# A nanobody against the helical face of a MarR regulator

A glutamate stood out on the target, a MarR family winged helix-turn-helix transcriptional regulator from Carnobacterium. It projected from a helix beside a hydrophobic patch, offering a binder hydrogen bonds and nonpolar surface in one place. Every structure and outcome described here came from computer prediction, and no binding was measured.

Target sequence: MSDSNWKELGENIALLHSFSRKVLAQHYLLTITTNELDILTWIFFAKGKETPIKISQDLKLKKESVSRTLKSLIEKGLVKKELNNLDERSYYLAITEKGIATLEENYIYLMKPYYYLKRSMGDDYDLFIKQVAEADKSLTHFNNGGTSE

Starting nanobody: QVQLQESGGGLVQAGGSLRLSCAASGRTDSILLTGWFRQAPGKEREFVAAIFSLLGGTKYVDSVKGRFTISRDNSKNTVYLEMNSLKPEDTAVYYCGAIVEPPGPIYDPNNYDYWGQGTQVTVSS

The predicted pose of the binder on its target:
């Protein structure tokens, strides 16, 4: 690897870390932890089909961490268990009305730097997000060894 | 820009009910959240309730929970505050405010971008 190529990649790494820190600076406004918000979000989009095991798999979180986070969400009244009427031993997780309000408030705080970026970058914002999404997809393929089902 | 107009205030006896309306016009699709605040004489404007535009989540100050209900009619671009079991301490000028840019804390009136002129609510004993 040439000296200029190494230096350019090092500068790109530092840039992405700086960008990440600036985006995450708004996390002090959150009313729940980021883990709680992530799990609450997945439960909302699952529309009554999520389980603790599937959450652990989908978010790549340890089962114990998922269990503690769910206990906290339930104690806060943000998530509830719903019985599966076809199988009385299985439960699905559902977001509550309080959970929906909490989700909306926290996402508005998280959107703050992106809302600013969208306004300041204008038409270039959509291209930026599209390219980030393509890069993210490429790294998923790389991490899976170049093949996935 | 956004314009807000409150209506529905008035004089009511304790235990009575009123419904306030906040009609929005202009760039109403830019509103992220609509909130109700109130200001009694000699006091600062205080948060009462808010409704989020996307999913319709609601927040209330503790002193009005169970008595007040905030709701929205998107076809009329109007947010309502239904006030039941009114008490003399609910007497104030009620203002609706709108957030169009992601805020700091939603309980802080300084984070609201647009305001109506206010409507007086008076609760007699």
């Amino acid at each position: 690897m040439s000296d200029s190529n190494w230096k350019e990649l090092g500068e790109n790494i530092a840039l992405l870390h700086s960008f990440s820190r600036k985006v995450l600076a708004q996390h002090y406004l959150l009313t729940i932890t980021t883990n709680e918000l992530d799990i609450l979000t997945w439960i909302f989009f699952a529309k009554g089909k999520e389980t603790p095991i599937k959450i652990s798999q989908d978010l790549k979180l340890k089962k114990e961490s998922v269990s503690r986070t769910l206990k906290s969400l339930i104690e806060k009244g943000l998530v509830k268990k719903e019985l599966n009427n076809l199988d009385e031993r299985s439960y699905y997780l559902a977001i509550t009305e309080k959970g929906i309000a909490t989700l909306e408030e926290n996402y508005i705080y998280l959107m703050k730097p992106y809302y600013y970026l969208k306004r300041s970058m204008g038409d270039d914002y959509d291209l930026f997000i599209k390219q980030v999404a393509e890069a993210d997809k490429s790294l998923t393929h790389f991490n899976n060894g170049g093949t996935s089902e | 820009q956004v314009q807000l107009q409150e209506s529905g205030g008035g004089l009511v006896q304790a235990g009575g009910s009123l419904r306030l309306s906040c009609a929005a016009s202009g760039r109403t699709d830019s509103i992220l959240l609509t909130g109700w605040f109130r200001q009694a004489p000699g006091k600062e404007r205080e948060f009462v309730a808010a409704i989020f535009s996307l999913l319709g989540g609601t927040k209330y100050v503790d002193s009005v929970k169970g008595r007040f209900t905030i709701s929205r009619d998107n076809s009329k671009n109007t947010v309502y505050l239904e006030m039941n079991s009114l008490k003399p301490e609910d007497t104030a000028v009620y203002y609706c405010g709108a957030i169009v840019e992601p805020p700091g804390p939603i309980y802080d009136p300084n984070n609201y971008d647009y305001w109506g002129q206010g409507t007086q609510v008076t609760v007699s004993s």

Residues are numbered sequentially along each chain, without an antibody numbering scheme. The glutamate was target Glu104, hydrogen-bonded to the backbone of binder Leu55 and Gly57 in the CDR2 loop, while CDR3 lay farther along the same helix. A script chose replacements in the binder, and each candidate was compared with the current lead, initially the starting nanobody.

## CDR2 and CDR3 along the helix

The first candidate changed lysine 59 to alanine and proline 102 to isoleucine, and predicted affinity fell sharply. In CDR2, Lys59 had touched target Ala101 and formed a salt bridge with Glu105. In CDR3, Pro102 had rested on target Ile108, Met111, Lys112 and Tyr115. The candidate had no reliable placement, perhaps because it lost both a charge pair and a ring that stiffened the loop.

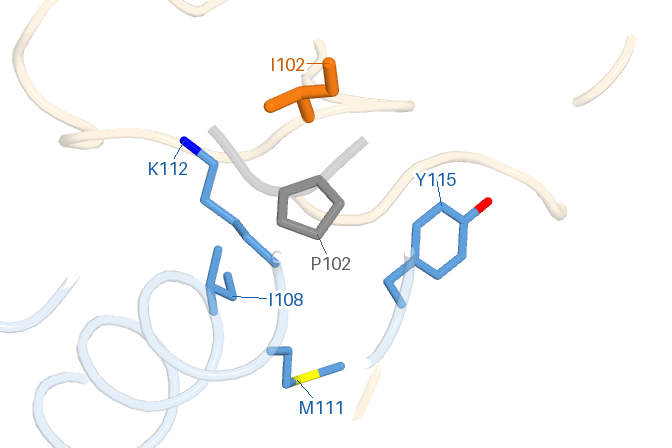
Proline 102 to isoleucine near target Ile108, Met111, Lys112 and Tyr115, with the old side chain gray, the new one orange and target residues blue. Throughout, dashed lines are the polar contacts of just the one model drawn; the discussion ignores those that don't recur across predictions.

Phenylalanine 52 to tyrosine with glutamate 101 to arginine came out far behind in the prediction. Phe52 of CDR2 had lain across target Glu104, Glu105 and Ile108, and Glu101 of CDR3 had met target Tyr115 and paired with Arg119. No dependable pose remained. The added hydroxyl may have lacked room, or the new arginine may have repelled target Arg119.

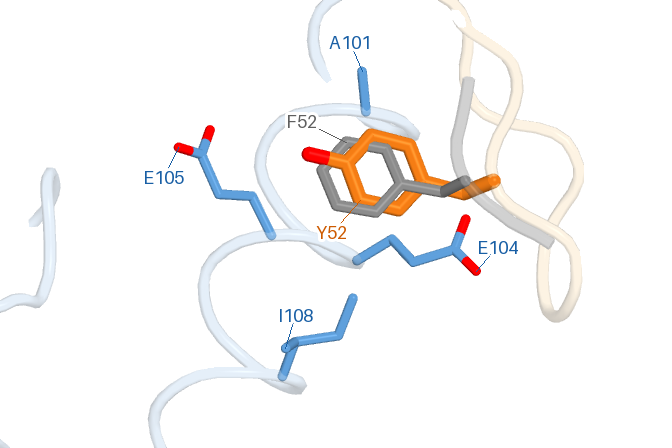
Phenylalanine 52 to tyrosine beside target Ala101, Glu104, Glu105 and Ile108.

Phenylalanine 52 to lysine, together with proline 102 to methionine, was strongly disfavored by the calculation. Both original rings had touched target Ile108. Flexible chains plausibly covered it less well, even with glutamates nearby to attract the lysine, but the uncertain pose left this unconfirmed.

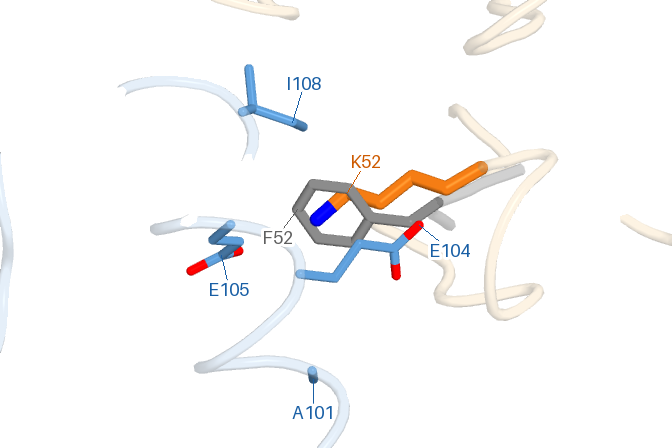
Phenylalanine 52 to lysine beside target Ala101, Glu104, Glu105 and Ile108.

With valine 100 to isoleucine and glycine 104 to isoleucine, both in CDR3, the modelled interaction got much weaker. Val100 had hydrogen-bonded to target Tyr115 through its backbone, and Gly104 had only grazed target Leu29, Tyr109 and Lys112. Extra branched bulk may have distorted the loop, which no longer docked convincingly.

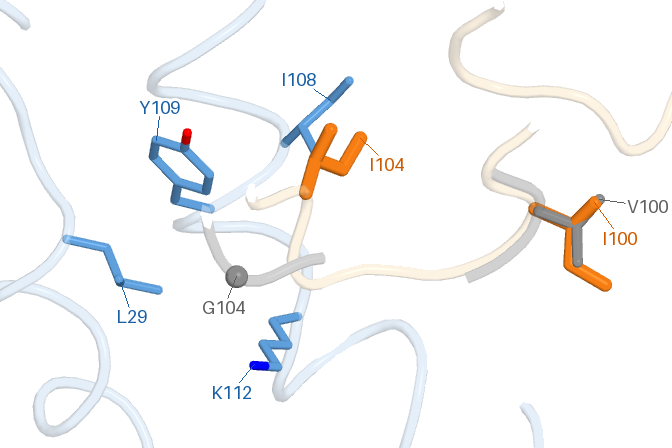
Glycine 104 to isoleucine and valine 100 to isoleucine, laid onto the earlier pose, with target Leu29, Ile108, Tyr109 and Lys112.

## The patch beside target Glu104

Leucine 55 to lysine and lysine 59 to arginine gave a far lower predicted affinity. Leu55 had nestled against target Phe44, Ile100 and Glu104, while Lys59 paired with target Glu105. Arginine preserved that positive charge, so placing lysine on a nonpolar patch seemed the likelier problem, although no trustworthy complex emerged to show it.

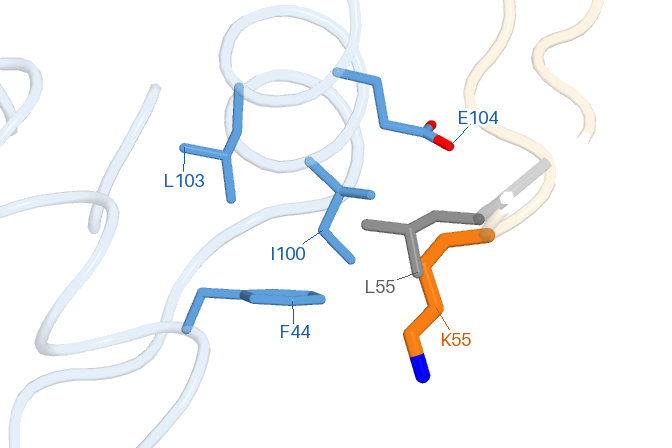
Leucine 55 to lysine near target Phe44, Ile100, Leu103 and Glu104.

Combining leucine 55 to proline with glycine 104 to isoleucine sent predicted affinity steeply down. Proline lacks the amide hydrogen that a backbone can donate, so it may have disturbed the bond to target Glu104 while shortening the reach toward Phe44. The CDR3 replacement could equally have caused the unresolved pose.

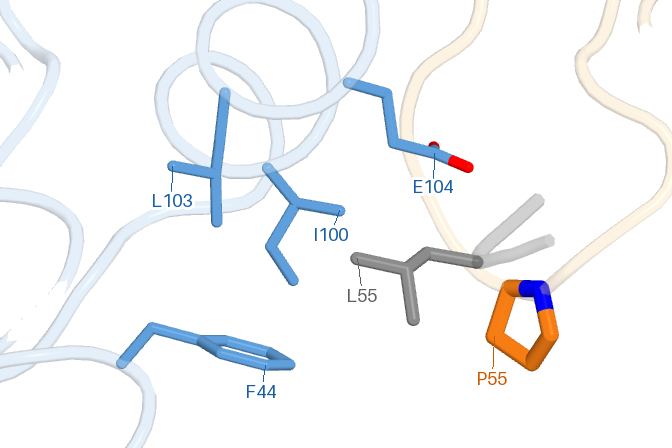
Leucine 55 to proline, laid onto the earlier pose, with target Phe44, Ile100, Leu103 and Glu104.

The candidate carrying leucine 32 to phenylalanine and leucine 55 to phenylalanine came out behind in the prediction. Leu32 of CDR1 had just brushed target Ile108, whereas Leu55 sat firmly on the patch. Both positions stayed hydrophobic, yet the pose became uncertain, suggesting that shape mattered at one or both.

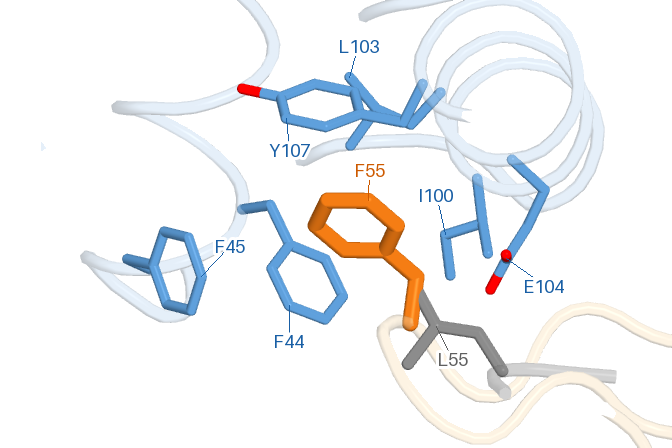
Leucine 55 to phenylalanine among target Phe44, Phe45, Ile100, Leu103, Glu104 and Tyr107.

For leucine 55 to glutamate plus proline 102 to arginine, the modelled interaction was much weaker. No credible placement was found. Each replacement traded nonpolar packing for a charge that the target could repel, at Glu104 for the glutamate and Lys112 for the arginine.

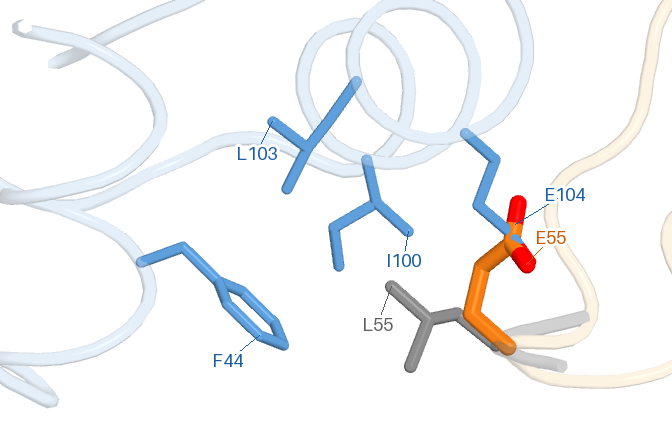
Leucine 55 to glutamate, laid onto the earlier pose, with target Phe44, Ile100, Leu103 and Glu104.

## Around target Glu105 and Tyr109

Isoleucine 106 to methionine, made alone, was heavily disfavored by the calculation. This CDR3 residue had leaned on target Tyr109, and without it the binder found no settled position. Since methionine is also hydrophobic, isoleucine's compact, branched shape probably mattered.

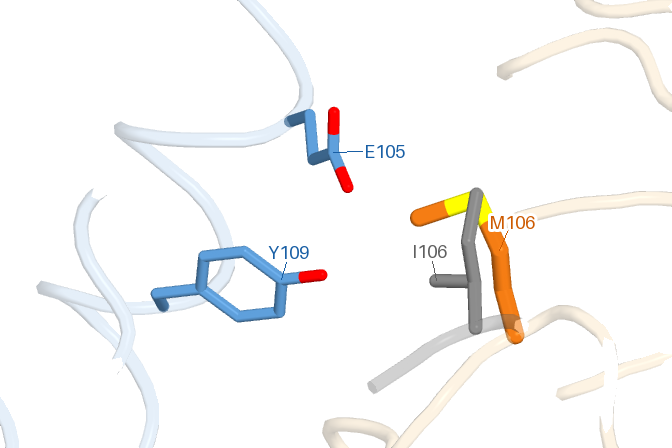
Isoleucine 106 to methionine beside target Glu105 and Tyr109.

Predicted affinity fell a long way with phenylalanine 52 to tyrosine and proline 102 to phenylalanine. The original residues had flanked target Ile108, and their larger successors may have crowded the helix. The pose was too doubtful to implicate either one.

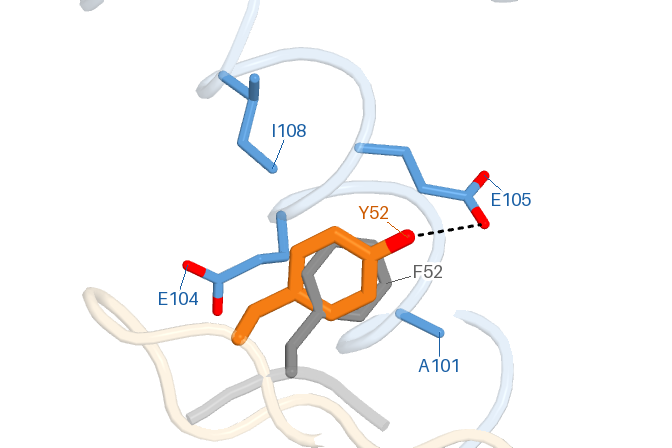
Phenylalanine 52 to tyrosine near target Ala101, Glu104, Glu105 and Ile108.

Phenylalanine 52 to isoleucine, paired with proline 105 to arginine, finished far behind in the prediction. Isoleucine removed the flat ring lying on the target helix, and arginine put a long, charged chain where Pro105 of CDR3 had touched target Leu29. Either might explain the lack of a clear binding arrangement.

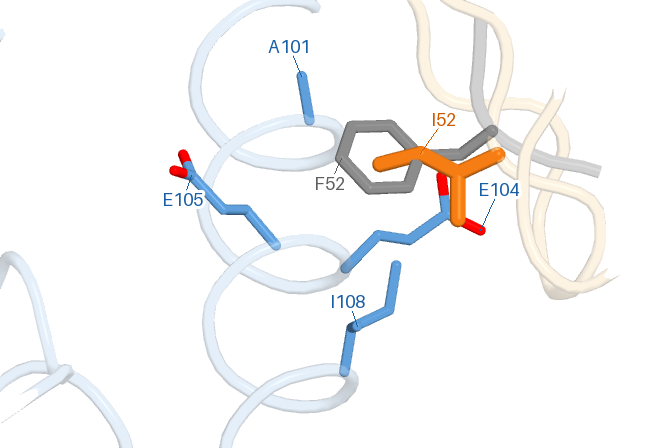
Phenylalanine 52 to isoleucine near target Ala101, Glu104, Glu105 and Ile108.

Glycine 56 to arginine and glycine 104 to tyrosine left predicted affinity much lower. Gly56 of CDR2 had skimmed target Glu104, and Gly104 had made similarly light contact around target Tyr109. The candidate could not be placed reliably, possibly because such large side chains did not fit these turns.

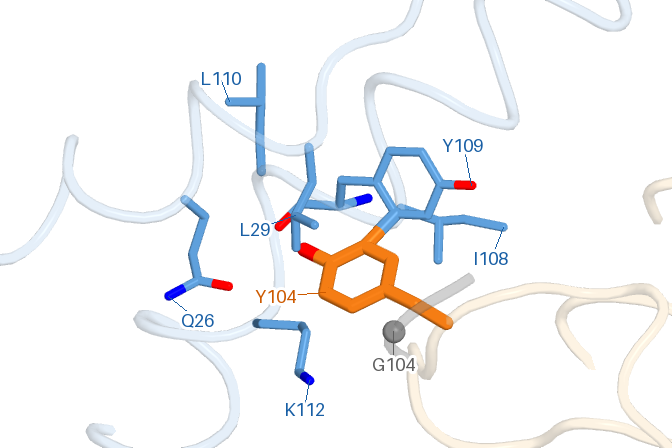
Glycine 104 to tyrosine among target Gln26, Leu29, Ile108, Tyr109, Leu110 and Lys112.

The calculation strongly disfavored threonine 58 to valine with isoleucine 106 to arginine. Thr58 of CDR2 had scarcely reached target Ala101, while Ile106 lay against target Tyr109. The pose was again uncertain, and the earlier methionine result made position 106 the stronger suspect.

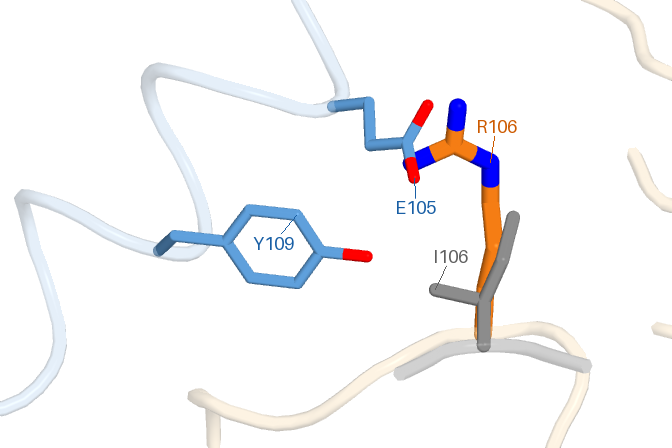
Isoleucine 106 to arginine, laid onto the earlier pose, with target Glu105 and Tyr109.

## CDR3 and the flank of CDR2

Glycine 104 to isoleucine by itself made the modelled interaction far weaker. Light contact with target Leu29, Tyr109 and Lys112 gave way to an unreliable pose, suggesting that a branched hydrophobe did not suit this turn. This replacement could have accounted for both earlier setbacks that included it, so those revealed little about their other replacements.

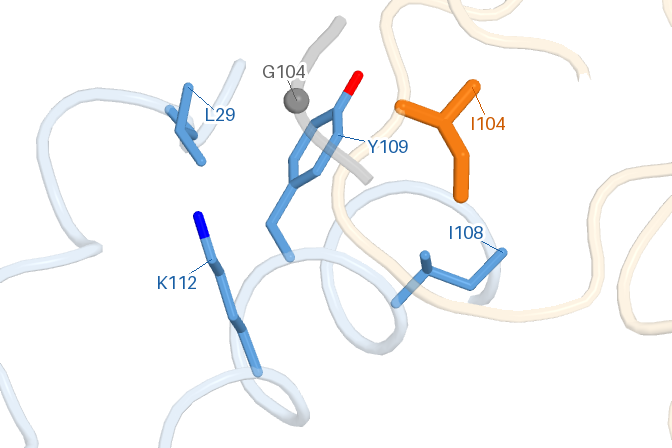
Glycine 104 to isoleucine near target Leu29, Ile108, Tyr109 and Lys112.

With phenylalanine 52 to glutamate and threonine 58 to lysine, predicted affinity dropped greatly. Position 58 had been peripheral, but position 52 now presented an acid to target Glu104 and Glu105. Repulsion and lost ring packing were plausible reasons why no convincing complex formed.

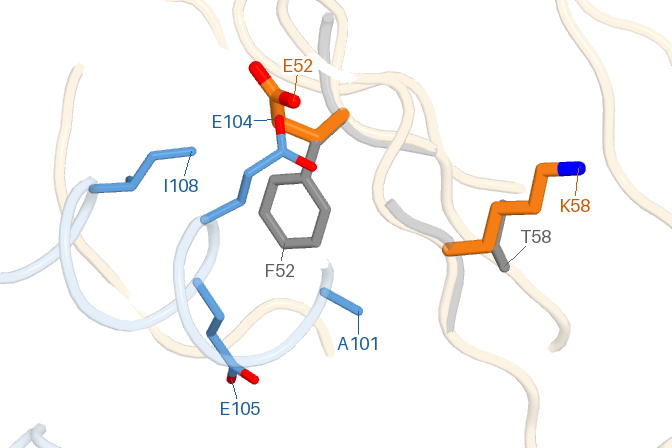
Phenylalanine 52 to glutamate and threonine 58 to lysine, laid onto the earlier pose, with target Ala101, Glu104, Glu105 and Ile108.

Glutamate 101 to phenylalanine with proline 105 to serine came out far ahead in the prediction. Phe101 gave up the salt bridge to target Arg119 and packed against that residue instead. Ser105 left target Leu29 and lightly touched Tyr109, while binder Tyr107 gained packing and a hydrogen bond with target Glu105. An aromatic ring suits arginine's flat end, and serine may have let CDR3 resettle, but their contributions could not be separated. This candidate became the current lead.

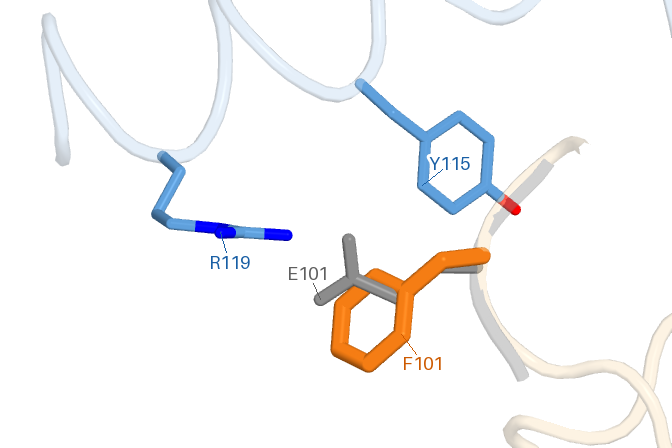
Glutamate 101 to phenylalanine beside target Tyr115 and Arg119.

On that background, threonine 58 to lysine and asparagine 111 to glutamate raised predicted affinity. Lys58 only grazed target Ala101, as threonine had, and position 111 in CDR3 made no lasting target contact before or after. The contacts did not explain the gain. Both replacements passed into the current lead, and the tolerance of Lys58 pointed toward position 52 as the cause of the earlier loss.

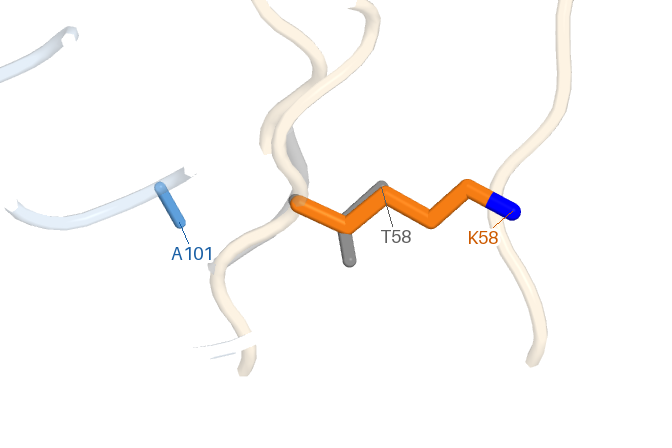
Threonine 58 to lysine beside target Ala101.

Glycine 104 to aspartate was favored by the calculation over the current lead. Where glycine had made glancing contacts, Asp104 hydrogen-bonded to target Gln26, packed against Leu29 and formed a salt bridge with Lys112. Binder Phe101 also gained contact with target Lys112, and binder Leu32 settled onto target Ile108 as Pro102 left it. A short acid seemingly matched these polar partners better than isoleucine or tyrosine, though those had been tried before the loop changed. The replacement was kept.

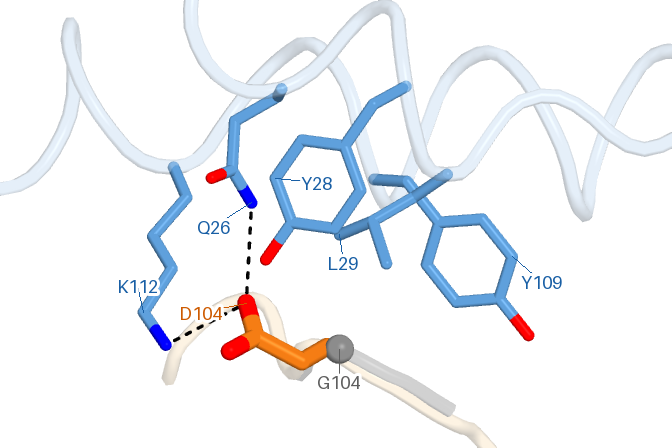
Glycine 104 to aspartate among target Gln26, Tyr28, Leu29, Tyr109 and Lys112.

## The assembled interface

That candidate was the best overall, with a confidently modelled interface and a predicted affinity far higher than at the start. It carried Lys58, Phe101, Asp104, Ser105 and Glu111.

Final nanobody: QVQLQESGGGLVQAGGSLRLSCAASGRTDSILLTGWFRQAPGKEREFVAAIFSLLGGKKYVDSVKGRFTISRDNSKNTVYLEMNSLKPEDTAVYYCGAIVFPPDSIYDPNEYDYWGQGTQVTVSS

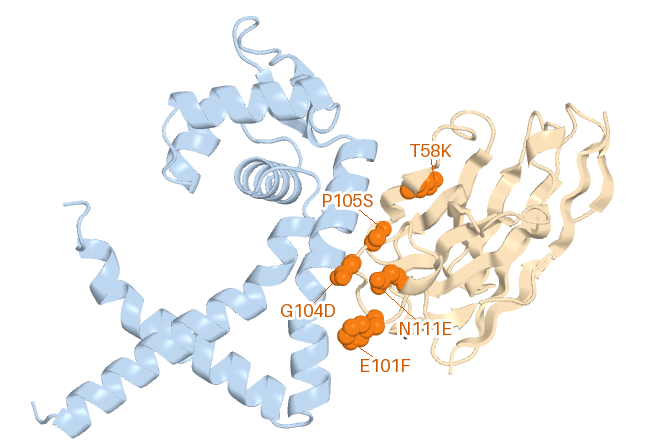
The whole final complex, with the target pale blue, the binder pale orange and side chains that differ from the start as orange spheres.

## What this target wants from a binder

The predictions favored keeping the core of CDR2: Phe52 across the helix, Leu55 on target Phe44 and Ile100, backbone hydrogen bonds from positions 55 and 57 to target Glu104, and a positive Lys59 against target Glu105. Binder Leu32 added nonpolar cover on target Ile108 and Tyr115.

In CDR3, they favored aromatic Phe101 against target Lys112, Tyr115, Tyr116 and Arg119, introduced alongside a small Ser105. Pro102 and Pro103 supplied rigid packing along the helix, and branched Ile106 covered target Tyr109. Polar contacts came from binder Tyr107 to target Glu105 and from a short acid at binder position 104 to target Gln26 and Lys112.

The clearest replacements to avoid were isoleucine at binder position 104 and methionine at 106, each disfavored on its own. Every candidate altering Phe52, Leu55 or Pro102 also fell behind, although always with another replacement present. Overall, the predictions favored preserving those close-fitting side chains and placing new charge beside a complementary partner.